# Mutating a minibinder against an ASCH domain-containing protein

The target is an ASCH domain-containing protein from Bacteroidota, or possibly one domain of it: MKENLESVENLWNNFIETNPNNTNKDIPISFYFCDNKIDADECAELVIKGIKRATATSLWWFKKNNEQLPKIGDQYIITDWSGNAKAVIEATKIELVPYNEITSEFAEIEGEGDKSLEYWKKVHKDYYSREMEPFNEEFDENMIIVCEQFKVVYLK

The starting binder has 72 residues: MSPEEIAQKLLDSDEFRKYLVPLSYELDGNVVRVVFRPKPSSDDSLTSDELYRRFYKIFKENGLLLQFSRKR

In silico complex, binder last:
């Protein structure tokens, strides 16, 4: 319990100490992927293993949360479901793509499940539908996806 | 006070509710996972990043790890 409160700060401090040329000195936002324990823990593991190298957040989410789009070079701390820090990642490519135009190449880079586009579409449609449901809004195949590719710059 | 009572108090606080409408939350040990929407204002509202940084510190001072539902 108390360890997760320290894990994010410890990871960041260790990263900065070993990477003194990093321009960003302030601790970035930390987050877990997805909306449940199994998926969040699995996605964090895929990032650690070098398999997951992208994330796909709906433009709808950015608008609802009044959040600026990511920029190349933005850094984040990835945690598991319980808030234990696992990695520092850095955005390397940002593309806005309609859901129905997502490619099998992007699905493979995101690296989830069997890495197929079919799997990608199913789980992302379900996910976007769940996040929109509290607002009485429905999934639309033409909705814009913020396709963010990233690299791992530090591992716990 | 229990972690649940502390979390509820912070989420119900005037400071928190000035900026956010919590739609749901889950307490899992010391982790508070919140789904919310920002309140409209006459000026631009703070980004979720700015709100997270502000309230992350407040929750941490009370032994809680604040997390917002985020990316796929």
């Amino acid at each position: 319990m108390k360890e997760n409160l320290e894990s994010v700060e410890n990871l960041w401090n260790n990263f900065i100490e070993t990477n003194p040329n990093n321009t960003n000195k302030d601790i970035p936002i930390s987050f877990y992927f997805c909306d449940n324990k199994i998926d969040a823990d699995e996605c964090a593991e895929l990032v650690i293993k070098g398999i997951k190298r992208a994330t796909a957040t709906s433009l709808w989410w950015f608008k609802k949360n009044n959040e600026q789009l990511p920029k190349i070079g933005d850094q984040y701390i990835i945690t598991d479901w319980s808030g234990n820090a696992k990695a520092v990642i850095e955005a390397t490519k940002i593309e806005l793509v309609p859901y129905n135009e997502i490619t099998s190449e992007f699905a493979e880079i995101e690296g989830e499940g069997d890495k197929s586009l079919e799997y990608w579409k199913k789980v992302h449609k379900d996910y976007y539908s769940r996040e929109m449901e509290p607002f009485n809004e429905e999934f639309d195949e033409n909705m814009i996806i913020v396709c963010e590719q990233f690299k791992v710059v530090y591992l716990k | 006070m229990s972690p649940e009572e502390i979390a509820q108090k912070l989420l119900d606080s005037d400071e928190f509710r000035k900026y956010l409408v919590p739609l749901s939350y889950e307490l899992d040990g010391n982790v508070v996972r919140v789904v919310f929407r920002p309140k409209p204002s006459s000026d631009d509202s703070l980004t979720s990043d700015e709100l997270y940084r502000r309230f992350y510190k407040i929750f941490k001072e009370n032994g809680l790890l604040l997390q917002f539902s985020r990316k796929r």

The site centres on the target strand carrying S30, F31 and Y32. The binder's third strand runs beside it, and its terminal R72 reaches a pocket lined by target D39, E112, H124 and Y127. The binder's third helix crosses target I29, between E67 at one end and L5 and E9 at the other, while its sheet meets target W81.

All structures and changes in binding here are computed from predicted interfaces, and none is measured. Each design is made from the parent sequence, meaning the best one so far.

## The third helix

The first design changes S to F at position 48, and it is predicted to bind more tightly. The serine hydrogen-bonds to target E67, whereas the ring lies against target I29, N65 and E67. Covering that surface probably repays the loss of a small polar contact. F48 is carried forward.

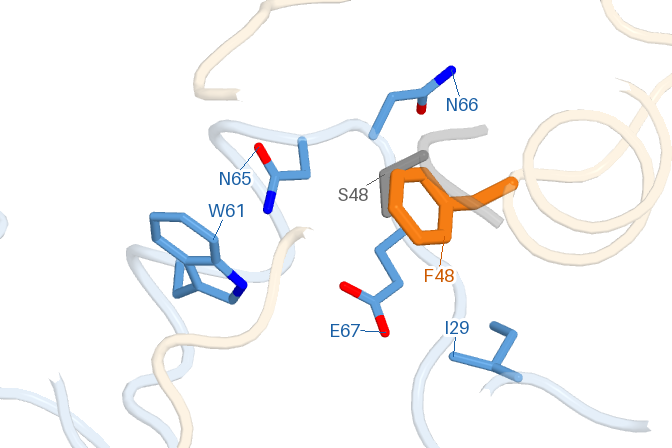
S to F at position 48, with the old side chain in gray, the new one in orange, and target residues including I29, N65 and E67 in blue. Here and below, any dashes link polar atoms that lie close in one sampled model; only those that persist from model to model count as bonds in the text.

With Y to R at position 56, the modelled interface improves greatly. The tyrosine hydrogen-bonds to target E9 and touches I27; the arginine forms a salt bridge with E9 and rests on target V8. Binder K60 also gains a salt bridge to target E6, so positive charge seems to suit this acidic helix. R56 joins the parent sequence.

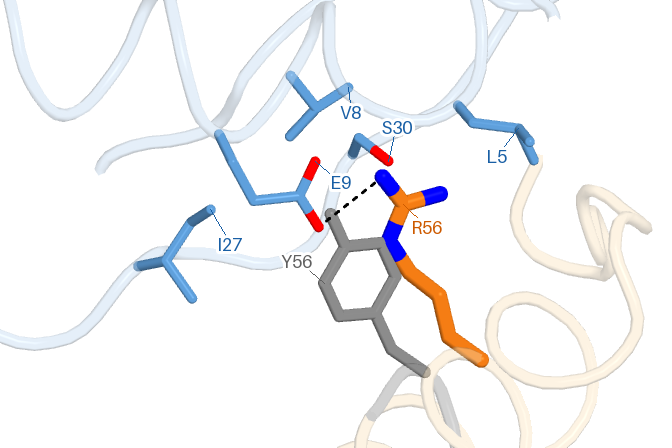
Y to R at position 56, beside target V8, E9 and I27.

## The sheet and the tail

Combining Y to H at position 52, F to V at position 68 and R to H at position 72 is expected to hurt badly. In the helix, H52 keeps target I29 but loses the hydrogen bonds to S30. Neither residue at binder position 68 makes a lasting contact. In the pocket, H72 still meets target H124 and Y127, but a hydrogen bond to E112 replaces the salt bridges to E110 and E112. A shorter, mostly neutral side chain may suit this acidic pocket poorly, though the design cannot separate the mutations.

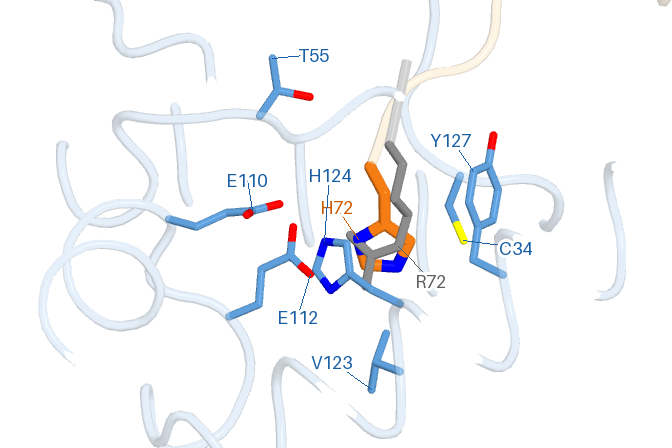
R to H at position 72, among target E110, E112, H124 and Y127.

The design with R to Q at position 33, R to V at position 53 and L to T at position 65 comes out far behind in the prediction. In the parent sequence, R33 lies on target Y32 and W81 and bonds to the W81 backbone, R53 bonds to the backbone of target I27, and L65 touches target N4 and G83. The mutant cannot be placed reliably, so there are no new contacts to interpret.

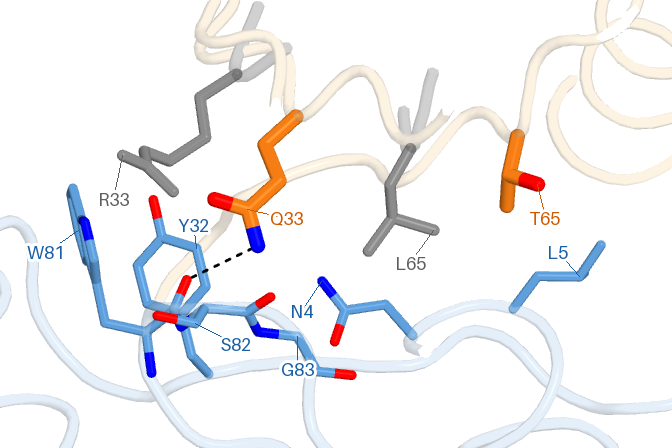
R to Q at position 33 and L to T at position 65, with target N4, Y32, W81 and G83.

Changing V to K at position 35, in the second strand, is expected to give a much weaker binder. Neither side chain holds a contact with the target, so direct contacts do not explain this. The cost may be indirect, since binder R70 loses contacts with target Y32 and Y127, and binder F48 leaves target N65.

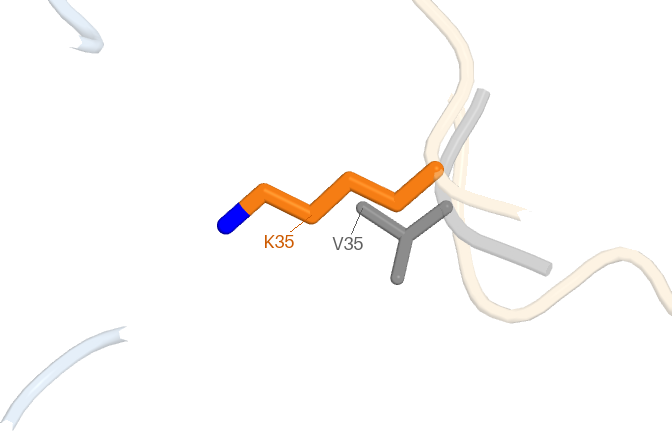
V to K at position 35, with no target residue near enough to draw.

With R to M at position 33, the modelled interface deteriorates sharply. Methionine still meets target Y32 but gives up both the packing against W81 and the hydrogen bond to its backbone. A nonpolar chain apparently does only part of arginine's job.

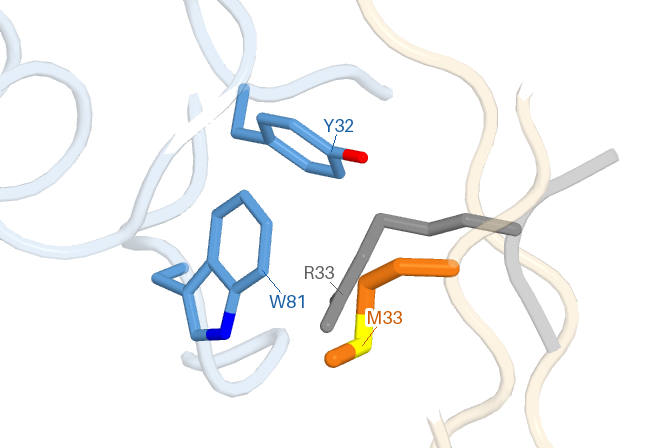
R to M at position 33, next to target Y32 and W81.

Further along that strand, R to V at position 37 leaves predicted binding about the same. The valine touches target F135, where the arginine has no steady partner, but this brings no clear benefit and R37 stays.

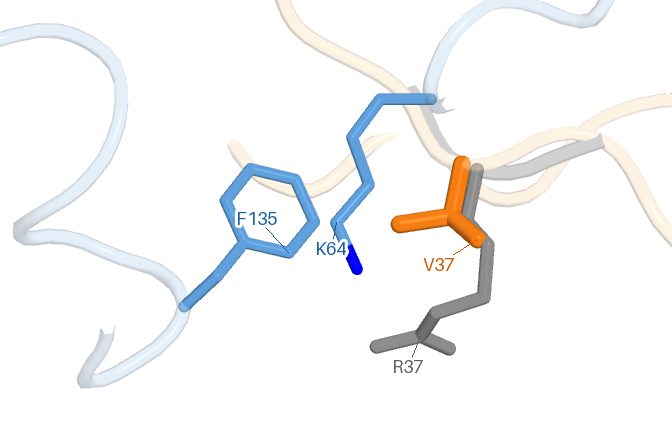
R to V at position 37, near target K64 and F135.

A design carrying R to Y at position 56, L to N at position 65 and K to G at position 71 is predicted to bind more weakly. Y56 loses the salt bridge to target E9, and N65 in the binder trades its packing for a hydrogen bond to the backbone of target N4. G71 gives up target F31, Y32, Y76 and E148, keeps its backbone bond to C34 and adds one to Y127. Undoing the earlier gain at position 56 plausibly contributes, but is not isolated here.

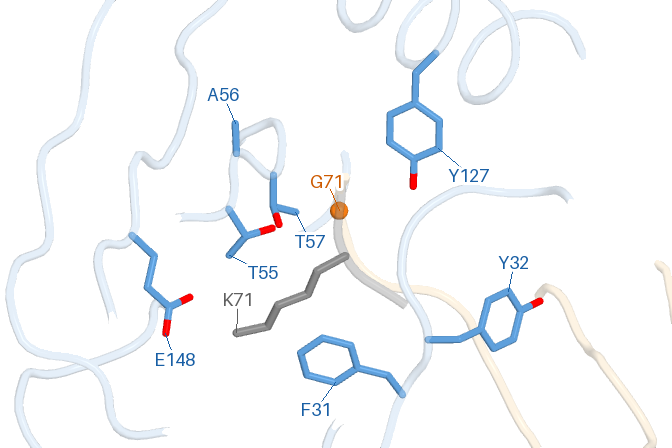
K to G at position 71, with target F31, Y32, Y127 and E148.

Together, F to V at position 68, S to G at position 69 and K to G at position 71 come out ahead in the prediction. V68 makes a main-chain hydrogen bond with target Y32 that F68 lacks, while position 69 only grazes the target before and after. G71 again bonds through its backbone to target C34 and Y127 and gives up the E148 salt bridge. Smaller residues may let this stretch settle against the target strand, though the credit belongs to the set. All three enter the parent sequence.

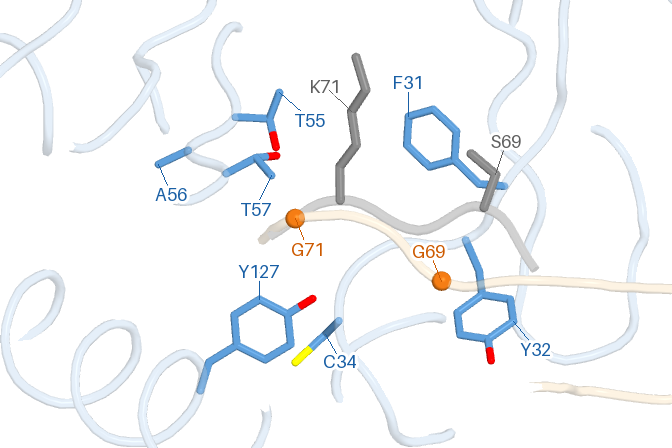
K to G at position 71 and S to G at position 69, along target Y32, C34 and Y127.

## The helix face and the patch around target W81

Mutating K to F at position 60 is expected to hurt. The ring touches target L5 and E6 but cannot replace the lysine's salt bridges to E6 and E9, which again suggests that this helix prefers a positive partner.

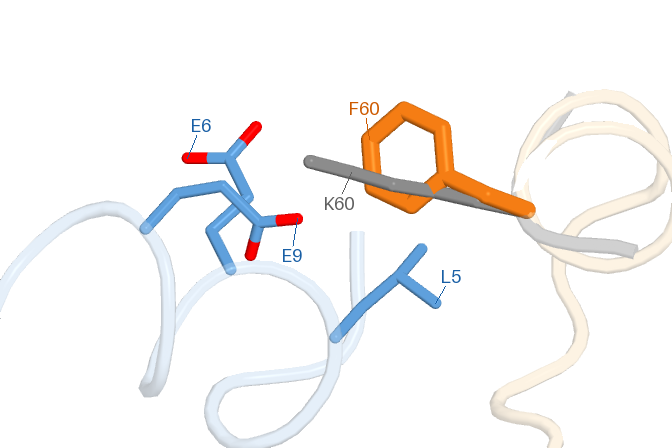
K to F at position 60, facing target L5, E6 and E9.

In the first strand, D to E at position 28 makes little difference to the prediction. The aspartate has no stable contact and the longer glutamate only brushes target W81, so the parent sequence stands.

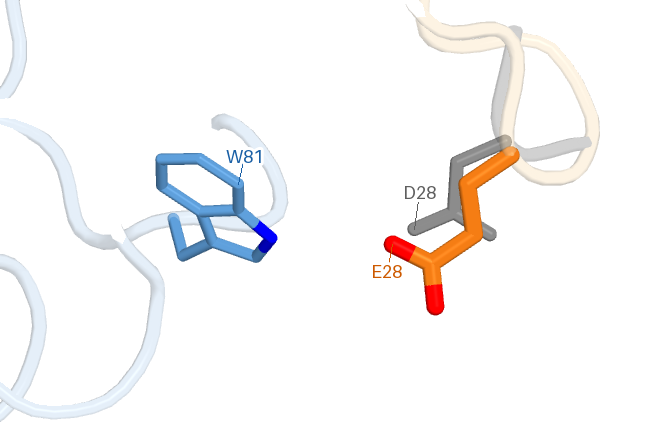
D to E at position 28, near target W81.

On its own, Y to H at position 52 is predicted to bind about as well as the parent sequence, and is not kept. The tyrosine rests on target I29 and bonds to the S30 backbone, while histidine only skims both, so these contacts seem dispensable. With V68 also tolerated, suspicion for the earlier triple mutant falls on H72, although the background has changed.

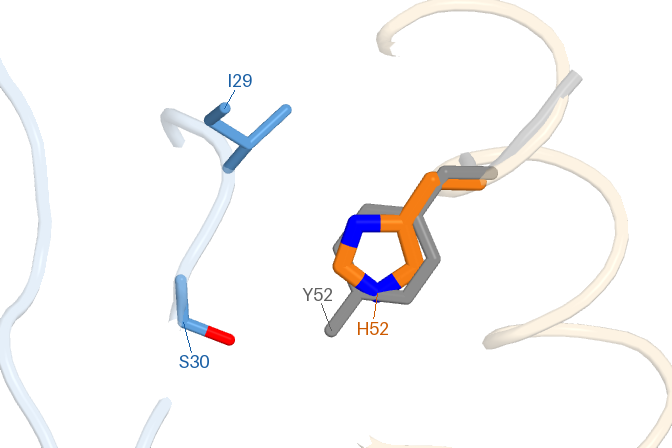
Y to H at position 52, over target I29 and S30.

With R to E at position 33, the design is expected to be a weaker binder. Glutamate stays against target Y32 and W81 and hydrogen-bonds to W81, but loses the bond to its backbone. Methionine loses that bond too, which suggests that arginine's ability to donate to a backbone carbonyl matters.

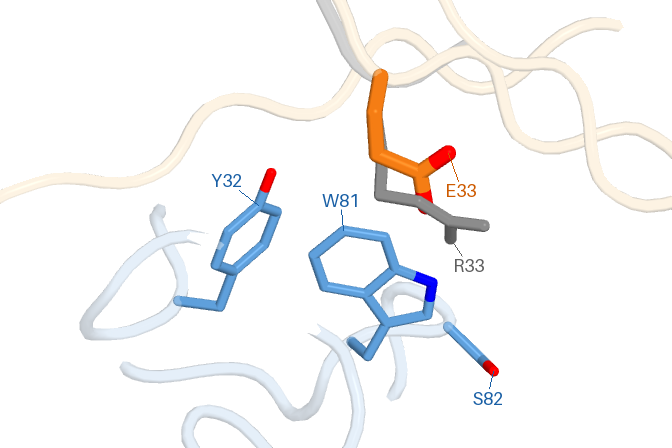
R to E at position 33, beside target Y32, W81 and S82.

## The pocket and the flanking loops

The modelled interface deteriorates with R to E at position 37, R to K at position 70 and R to A at position 72. E37 keeps the contact with target F135 that R37 now makes, and K70 retains target F31, Y32 and W61 while adding T57 and F62. A72 holds its backbone bonds but loses the salt bridges to target D39 and E112, along with some packing. That loss is the likeliest cause, though it is not tested alone.

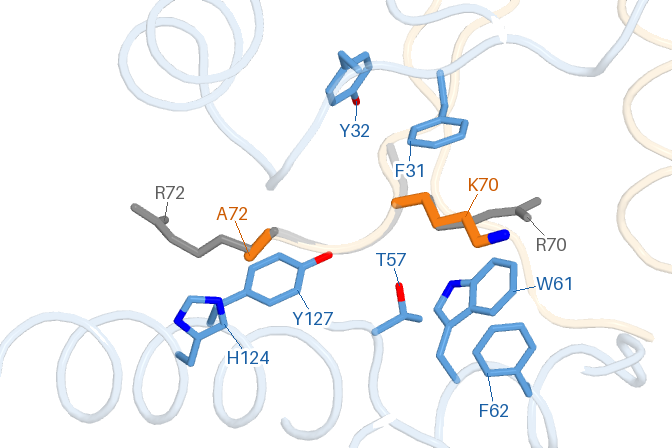
R to A at position 72 and R to K at position 70, with target F31, W61, H124 and Y127.

The combination of E to Y at position 26, F to K at position 48 and L to W at position 64 is predicted to bind far more weakly. Positions 26 and 64 remain at the fringe, near target W81 and L5 respectively. K48 touches only target E67, losing the ring's contacts with W61 and N65. This fits the earlier benefit of F48, but contacts also shift elsewhere and the other mutations may contribute.

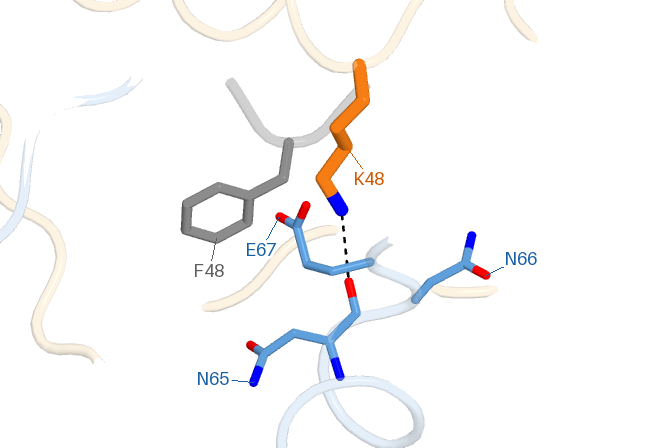
F to K at position 48, with the old binder laid onto the new pose, near target N65, N66 and E67.

In the third strand, Q to T at position 67 comes out roughly level in the prediction and is not adopted. Threonine keeps target Y32 but loses the hydrogen bonds to T79 and the G83 backbone, so those bonds appear to add little.

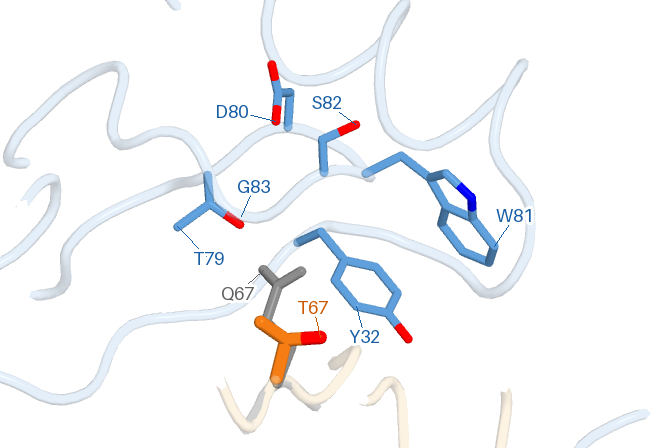
Q to T at position 67, with target Y32, T79 and G83.

## The whole interface

The best design carries F48, R56, V68, G69 and G71. Its interface is confidently modelled, and it is predicted to bind far more tightly than the start: MSPEEIAQKLLDSDEFRKYLVPLSYELDGNVVRVVFRPKPSSDDSLTFDELYRRFRKIFKENGLLLQVGRGR

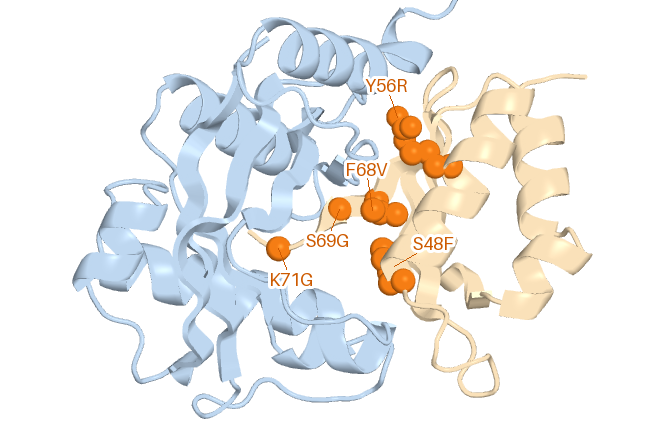
The final complex, with the target in pale blue, the binder in pale orange and the side chains that differ from the start as orange spheres.

The predictions favor a binder that pairs its backbone with target Y32 and C34, with small residues at positions 68, 69 and 71 as a set, and that ends in an arginine reaching target D39 and E112. On the binder's helix, they favor phenylalanine at position 48 against target W61 and N65, and positive side chains at 56 and 60 facing target E9 and E6. On its sheet, they favor arginine at 33, lying on target Y32 and W81 and bonding to the W81 backbone.

Binder positions 28, 37, 52 and 67 tolerate the single mutations tried. The predictions argue against replacing R33, removing the positive charge at 56 or 60, or putting lysine at 35. Less directly, because the evidence comes from combined mutations, they also argue against lysine at 48 and a short, neutral side chain at 72.